Side-chain replacements in a minibinder against a Fis family transcriptional regulator

The target, a Fis family transcriptional regulator from Burkholderiaceae or possibly one domain of it, had the sequence: MARTRNTKRPRSKAELLPLPASLVRDISLENHLTLSTMRAGHGTAETMIALLRVLYLAYFVVEPELSAADHALFLEVEAALQQCIEAAGKGEAWQVSDDALDAVQRMLLRSDAIVGSVPKYRYLDAWDKLNRFAQSPNLSPIPGSKLQEVWA

The starting design, an 89-residue minibinder, had the sequence: MSKNISKEDVLGVSLFIKMLAGMSKEAKEVAKEIIMENIKGFNKKERKQIKKLLKKAKKLMKKLGGQEDYIEVLDDIEDFIEELDDLDD

Folding the sequences together gives this model.
Amino acid sequence: MARTRNTKRPRSKAELLPLPASLVRDISLENHLTLSTMRAGHGTAETMIALLRVLYLAYFVVEPELSAADHALFLEVEAALQQCIEAAGKGEAWQVSDDALDAVQRMLLRSDAIVGSVPKYRYLDAWDKLNRFAQSPNLSPIPGSKLQEVWA
Amino acid sequence: MSKNISKEDVLGVSLFIKMLAGMSKEAKEVAKEIIMENIKGFNKKERKQIKKLLKKAKKLMKKLGGQEDYIEVLDDIEDFIEELDDLDD
């Protein structure tokens, strides 16, 4: 049983509802503008970090019911972003290459669908999980991630 | 937005530190400088959070072995944070 005793907090009525449509649109716009910036070669470490946040947040929203398609997509995007970061570290621009574009675009579209459909409490819980992951020593939350293999 | 992520965000820097492990030695050095620049904008509480992550990551990497370049970069970032902490005294 996923539920233990309810010792955290009671859910409010507002948390059972989806995010407001205007907020969903603002999140989507920001994410797609970030990708456009990265495509145009005007990216920065900050815009790359924003794409990483989109990836891991989407993962944490869906990970209780992770499908094979989502799992494969998130692994593909993680690997693509790692390669973009490696290139930038060697002096290339902070950008999403043409080879990575399809996977990253599919992630943004998946994020749009996720953010637009889930109750607010699941979105907030995913942010909590992302913050805990960020403070952990783990390199990736995604099962089968290649990040653990590259260090060896 | 539901979560306001400002520049020099601890979460974002923490995620970037994790990505260092997969970089070449050359790329790690460039990324280290970017991280240090972002950390200059953090307050003492935020720097403490990063330092805690660095200690945990180093402990894990030492147990696994084979990550000396990554450990060295984490050490450099931690030393930089300690220098900033000293200046706040």
């Amino acid at each position: 049983m996923a539920r233990t005793r309810n010792t955290k907090r009671p859910r409010s009525k507002a948390e059972l509802l989806p995010l407001p449509a205007s907020l969903v649109r603002d999140i989507s716009l920001e994410n797609h503008l970030t990708l456009s910036t990265m495509r145009a070669g005007h990216g920065t470490a900050e815009t790359m970090i924003a794409l990483l946040r989109v990836l891991y947040l989407a993962y944490f929203v869906v990970e209780p019911e992770l499908s094979a398609a989502d799992h494969a997509l998130f692994l593909e995007v993680e690997a693509a972003l790692q390669q973009c970061i490696e290139a930038a570290g060697k002096g290339e621009a902070w950008q999403v290459s043409d080879d990575a574009l399809d996977a990253v675009q599919r992630m943004l579209l998946r994020s749009d669908a996720i953010v637009g459909s889930v109750p607010k409490y699941r979105y907030l819980d995913a942010w909590d999980k992302l913050n805990r992951f960020a403070q952990s020593p783990n390199l990736s939350p995604i099962p089968g991630s290649k990040l653990q293999e590259v260090w060896a | 937005m539901s979560k306001n992520i400002s520049k020099e965000d601890v979460l974002g820097v923490s995620l970037f530190i994790k990505m260092l492990a997969g970089m070449s030695k050359e790329a790690k050095e460039v990324a280290k400088e970017i991280i240090m620049e972002n950390i200059k904008g953090f307050n003492k509480k935020e720097r403490k959070q990063i330092k805690k992550l660095l200690k945990k990551a180093k402990k894990l990497m030492k147990k696994l072995g084979g990550q000396e370049d990554y450990i060295e970069v984490l050490d450099d970032i931690e030393d930089f944070i300690e220098e900033l902490d000293d200046l706040d005294d």

The site was mostly helical. The binder's first helix lay against hydrophobic target residues including Ile49, Leu52, Ile85 and Phe133. The following loop and second helix met target Glu86, Gly89 and Trp94, and the third helix faced Pro137 and Trp151 in the target's loops. All structures and binding outcomes were computed, and none was measured. Each candidate was made from the incumbent, the best design so far, and ranked against it.

The first candidate, Met19Asp, replaced a first-helix methionine that rested against target Leu52, Gln82, Ile85 and Leu147. As modeled, it appeared to impair binding and was discarded. No reliable pose emerged, but a short, charged side chain was probably ill suited to this largely nonpolar patch.

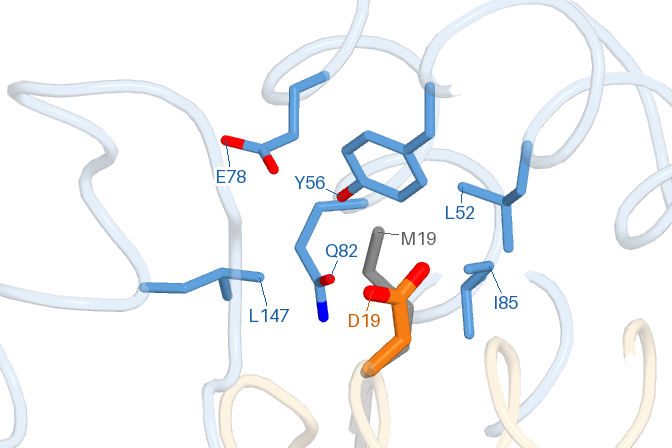
Met19Asp is shown with the old side chain gray, the new one orange, and target residues including Leu52, Gln82, Ile85 and Leu147 blue. These views use one predicted model apiece and draw its polar contacts as dashes; some don't hold up in repeat predictions, and the text doesn't count them.

Lys18Leu changed the adjacent lysine, which hydrogen-bonded to the target backbone at Phe133, Ser136 and Asn138 and lay against Phe133, Ala134 and Leu139. Per the model, recognition was probably much impaired, and lysine stayed. The variant could not be placed confidently. Leucine's side chain cannot donate hydrogen bonds, which may have mattered in this background.

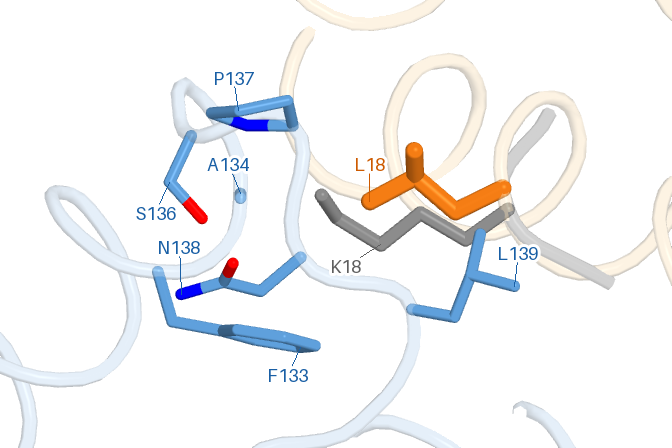
Lys18Leu is overlaid on the earlier design's pose beside target Phe133, Ser136 and Asn138.

Ala21Leu enlarged a first-helix residue that touched target Leu139. When it was introduced, the predicted complex was weaker, so the incumbent stood. The pose was uncertain, leaving crowding near Leu139 as only a possible cause.

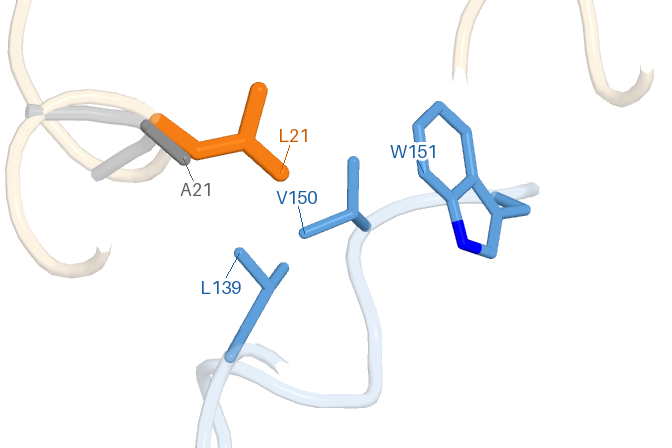
Ala21Leu is shown with target Leu139, Val150 and Trp151.

Leu15Tyr altered a first-helix leucine surrounded by target Arg53, Tyr56, Leu130, Phe133 and Ala134. This replacement was predicted to disfavor binding and was dropped. There was no dependable structure to inspect, although a rigid ring with a polar tip might have fitted poorly in such an enclosed space.

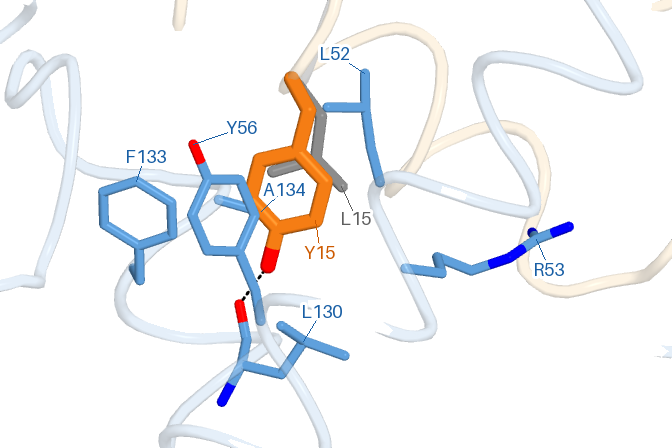
Leu15Tyr is shown among target Arg53, Tyr56, Leu130 and Phe133.

Gln67Leu changed a residue in the loop after the third helix that leaned on target Trp151. With it, the binder was expected to grip far worse, and the starting design remained the incumbent. No clear pose was obtained, and the original contact did not explain so large a loss.

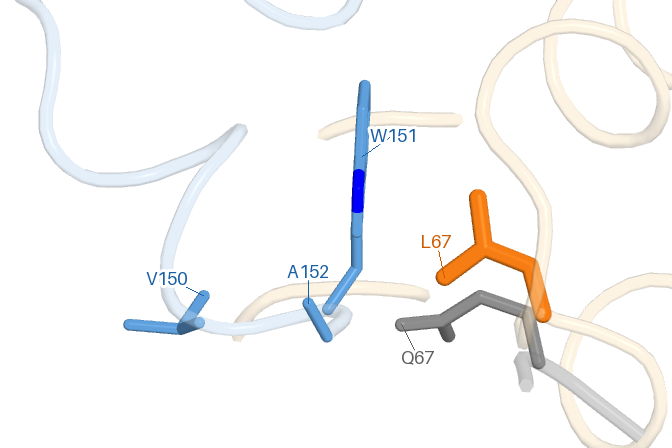
Gln67Leu is overlaid on the earlier design's pose near target Val150, Trp151 and Ala152.

Met61Ala shortened a third-helix side chain that also contacted target Trp151. Predicted binding moved upward, and this candidate became the incumbent. Alanine still touched Trp151, while binder Leu15 lost contact with target Leu130 and Ala134. The smaller residue may have let the helix settle more comfortably against the bulky indole ring.

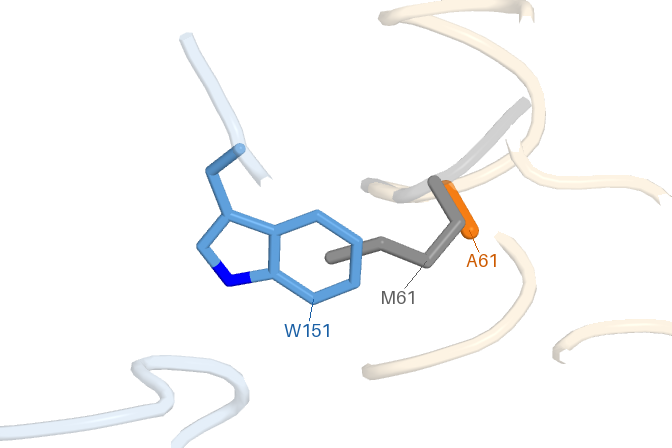
Met61Ala is shown beside target Trp151.

Leu15Tyr was then made in the new incumbent, where the leucine lay against target Tyr56 and Phe133. In this model it appeared to impair binding severely, and leucine was retained. Again no trustworthy pose emerged, consistent with a space that accommodated leucine more readily than tyrosine.

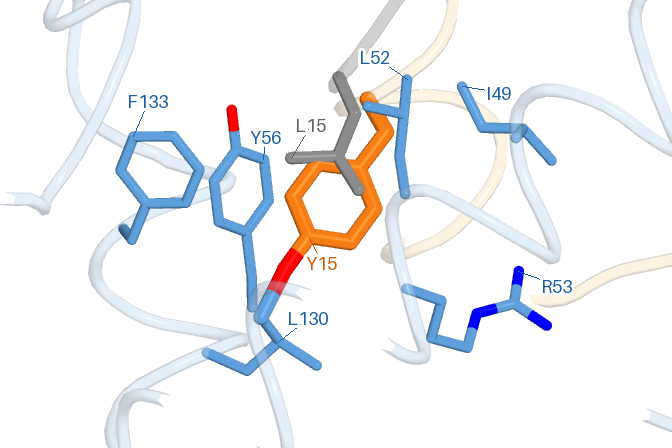
Leu15Tyr is shown with target Ile49, Leu52, Tyr56 and Phe133.

Ala57Leu extended a third-helix residue that only grazed target Pro137 and Trp151. According to the model, it probably enhanced recognition greatly, and it was carried forward with Met61Ala. The leucine packed against Pro137, although binder Ala27 lost its contact with target Gly89. The added bulk plausibly filled a gap beside the nonpolar proline ring.

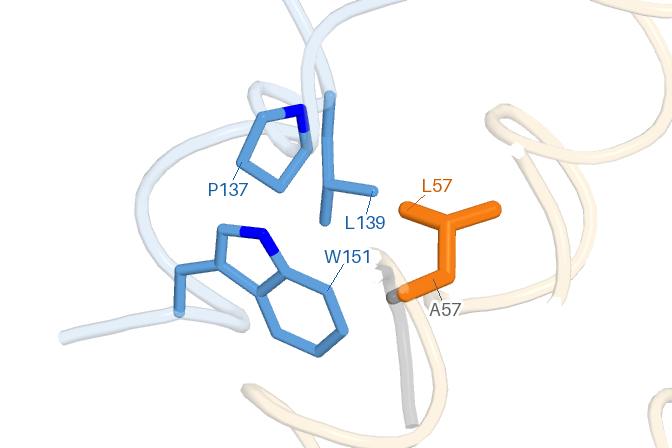
Ala57Leu is shown with target Pro137, Leu139 and Trp151.

Leu11Ala trimmed a first-helix side chain that met target Arg53, Trp127 and Leu130. The computed complex was about as tight as before, and the incumbent was kept. Alanine merely brushed target Asn131 and Ala134, suggesting that the leucine's packing had brought little net benefit.

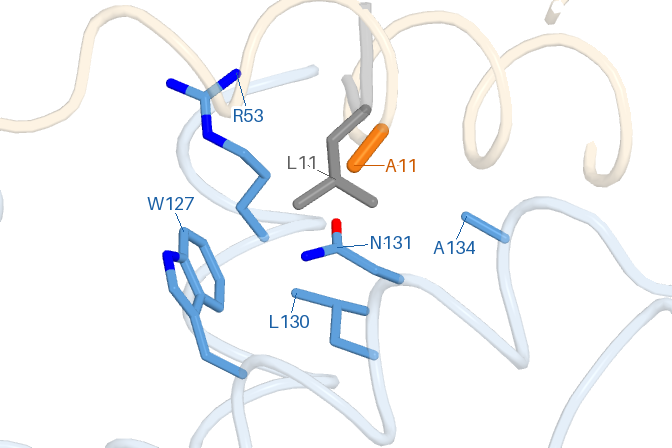
Leu11Ala is shown near target Arg53, Trp127 and Leu130.

Lys18Leu was tried again, in an incumbent whose lysine still bonded to the backbone of target Phe133, Ser136 and Asn138. Its predicted influence on binding was now neutral, and it was not adopted. Leucine lost those bonds but preserved packing with Phe133, Ala134 and Leu139, while binder Phe16, Met23 and Glu26 gained contacts with target Met48, Glu86 and Gly89, respectively. The remodeled third helix may have made the interface less dependent on the lysine.

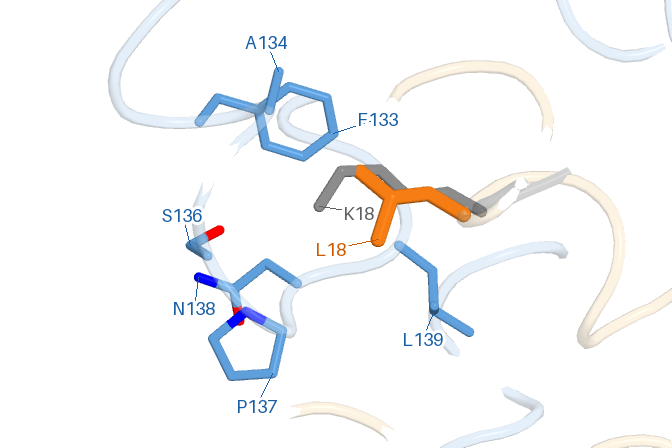
Lys18Leu is shown beside target Phe133, Ala134, Ser136, Asn138 and Leu139.

Ser24Tyr replaced a loop serine that hydrogen-bonded to target Glu86 through both backbone and side chain. The binder's modeled grip was far worse, and serine stayed. Tyrosine lay against target Glu86 and Lys90, but both bonds disappeared. The added packing apparently could not substitute for a small hydroxyl and a backbone amide holding the glutamate together.

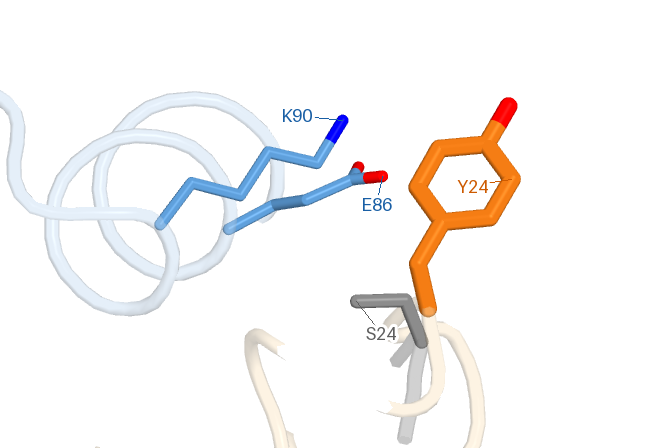
Ser24Tyr is shown with target Glu86 and Lys90.

Ile34Trp enlarged a second-helix residue in contact with target Ala45 and Trp94. Predicted binding showed no clear movement, so the incumbent stood. The new ring kept the Trp94 contact and exchanged Ala45 for Ala88, perhaps trading one nonpolar surface for a comparable one.

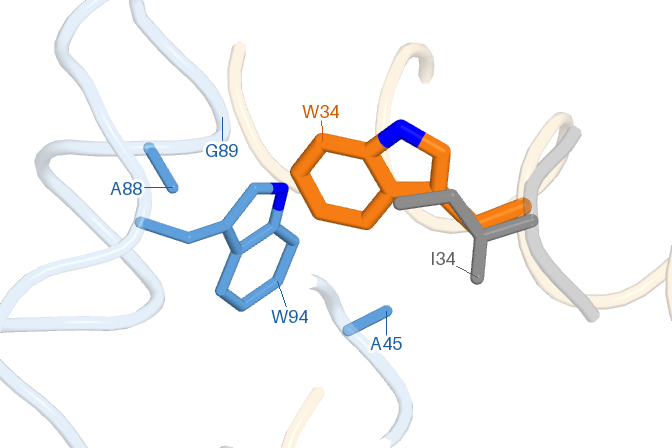
Ile34Trp is shown among target Ala45, Ala88 and Trp94.

Leu53Glu put a charge on the binder's third helix, where leucine had touched target Gln135. As modeled, it appeared to leave binding essentially unaffected and was not retained. Glutamate still met Gln135, though binder Lys56 lost its packing against target Pro137. A polar neighbor may have made either side chain acceptable.

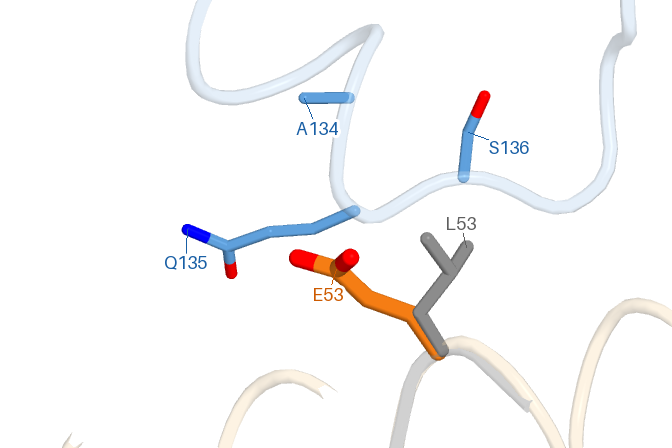
Leu53Glu is shown beside target Ala134, Gln135 and Ser136.

Leu64Ala shortened another third-helix residue resting on target Trp151. Per the model, it probably enhanced recognition, and it joined Ala57Leu/Met61Ala in the incumbent. Alanine maintained the Trp151 contact. Binder Leu15, Phe16 and Met23 picked up target Ala134, Met48 and Glu86, respectively, while binder Met19 lost target Leu147. Less bulk near the tryptophan may have allowed a small adjustment across the interface.

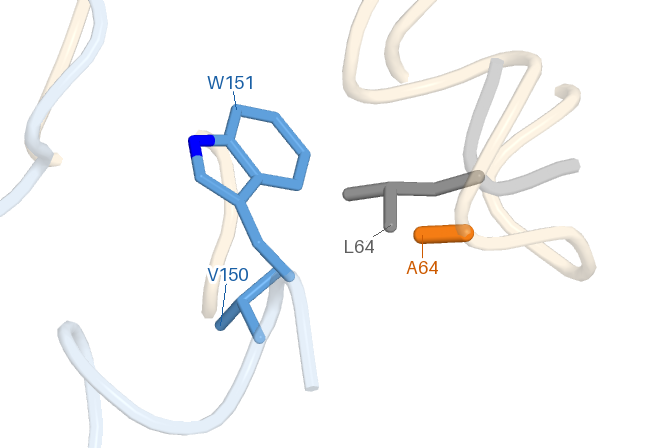
Leu64Ala is shown with target Val150 and Trp151.

Gly12Asn added a side chain where the first helix scarcely reached target Ile49. The predicted complex was little different, and glycine was kept. Asparagine contacted Ile49 and hydrogen-bonded to target Arg53, but binder Leu15 lost target Leu52, Leu130 and Ala134. These gains and losses may have canceled.

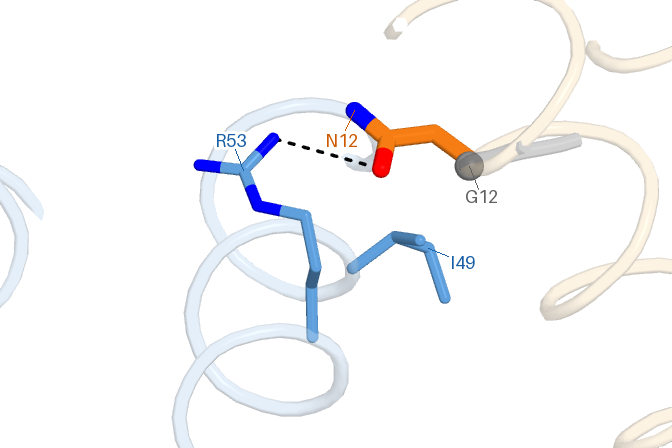
Gly12Asn is shown near target Ile49 and Arg53.

Met36Ile altered a second-helix residue with no persistent target contact. Its computed influence on binding was neutral, and the incumbent remained. Isoleucine likewise stayed clear of the target, which probably explained the tolerance despite some shifted contacts elsewhere.

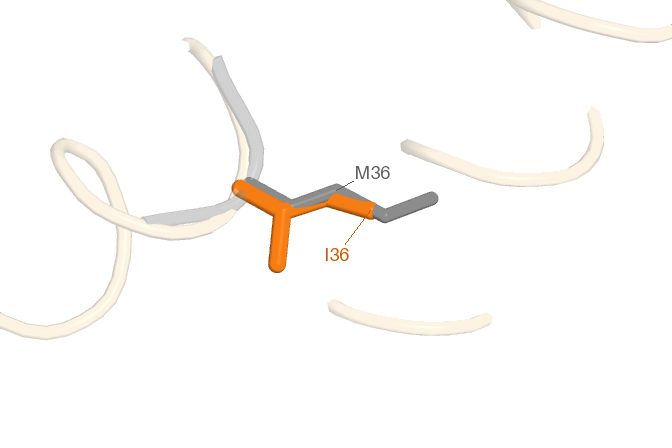
Met36Ile is shown with no target residue near enough to draw.

Gln67Leu was revisited in the current incumbent, where the glutamine only skimmed target Val150 and Trp151. The binder was predicted to grip about as well as before, and the replacement was not adopted. Leucine packed against both residues, while contacts elsewhere were both gained and lost. The earlier large penalty therefore seemed to depend on the surrounding design.

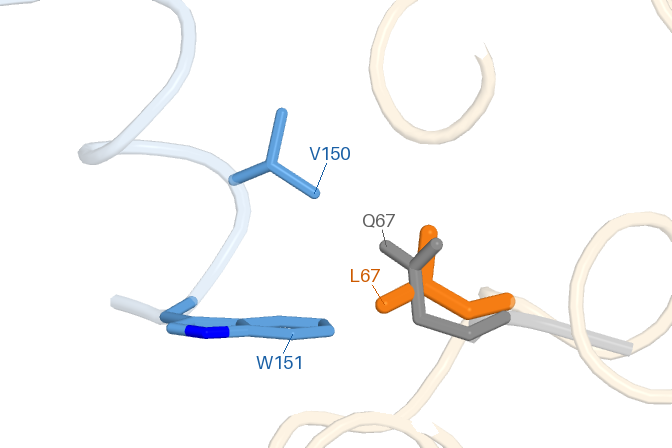
Gln67Leu is shown beside target Val150 and Trp151.

The best design overall was Ala57Leu/Met61Ala/Leu64Ala, which ranked far above the start and had a confidently predicted interface. Its sequence was: MSKNISKEDVLGVSLFIKMLAGMSKEAKEVAKEIIMENIKGFNKKERKQIKKLLKKLKKLAKKAGGQEDYIEVLDDIEDFIEELDDLDD

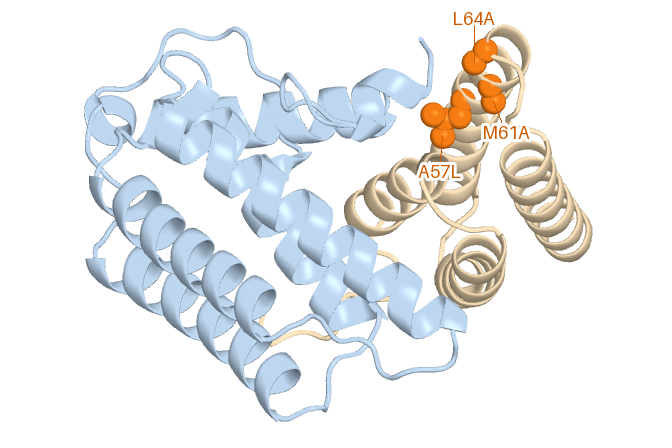
The final complex is shown with the target pale blue, the binder pale orange, and the Ala57Leu/Met61Ala/Leu64Ala side chains as orange spheres.

Taken together, the predictions favored a binder with Leu15, Phe16 and Met19 against the target's hydrophobic helical surface, although Phe16 was never varied, and with Ser24 hydrogen-bonded to target Glu86. On the third helix they favored leucine at position 57 to reach target Pro137, and alanines at 61 and 64 beside target Trp151. Binder Lys18, which bonded to the target backbone, and Gln67 were the safer choices, since leucine at either position was very costly in the starting design and merely neutral later. Binder positions 11, 12, 34, 36 and 53 tolerated the replacements tried without benefit. The predictions argued against aspartate at 19, leucine at 21, and tyrosine at 15 or 24.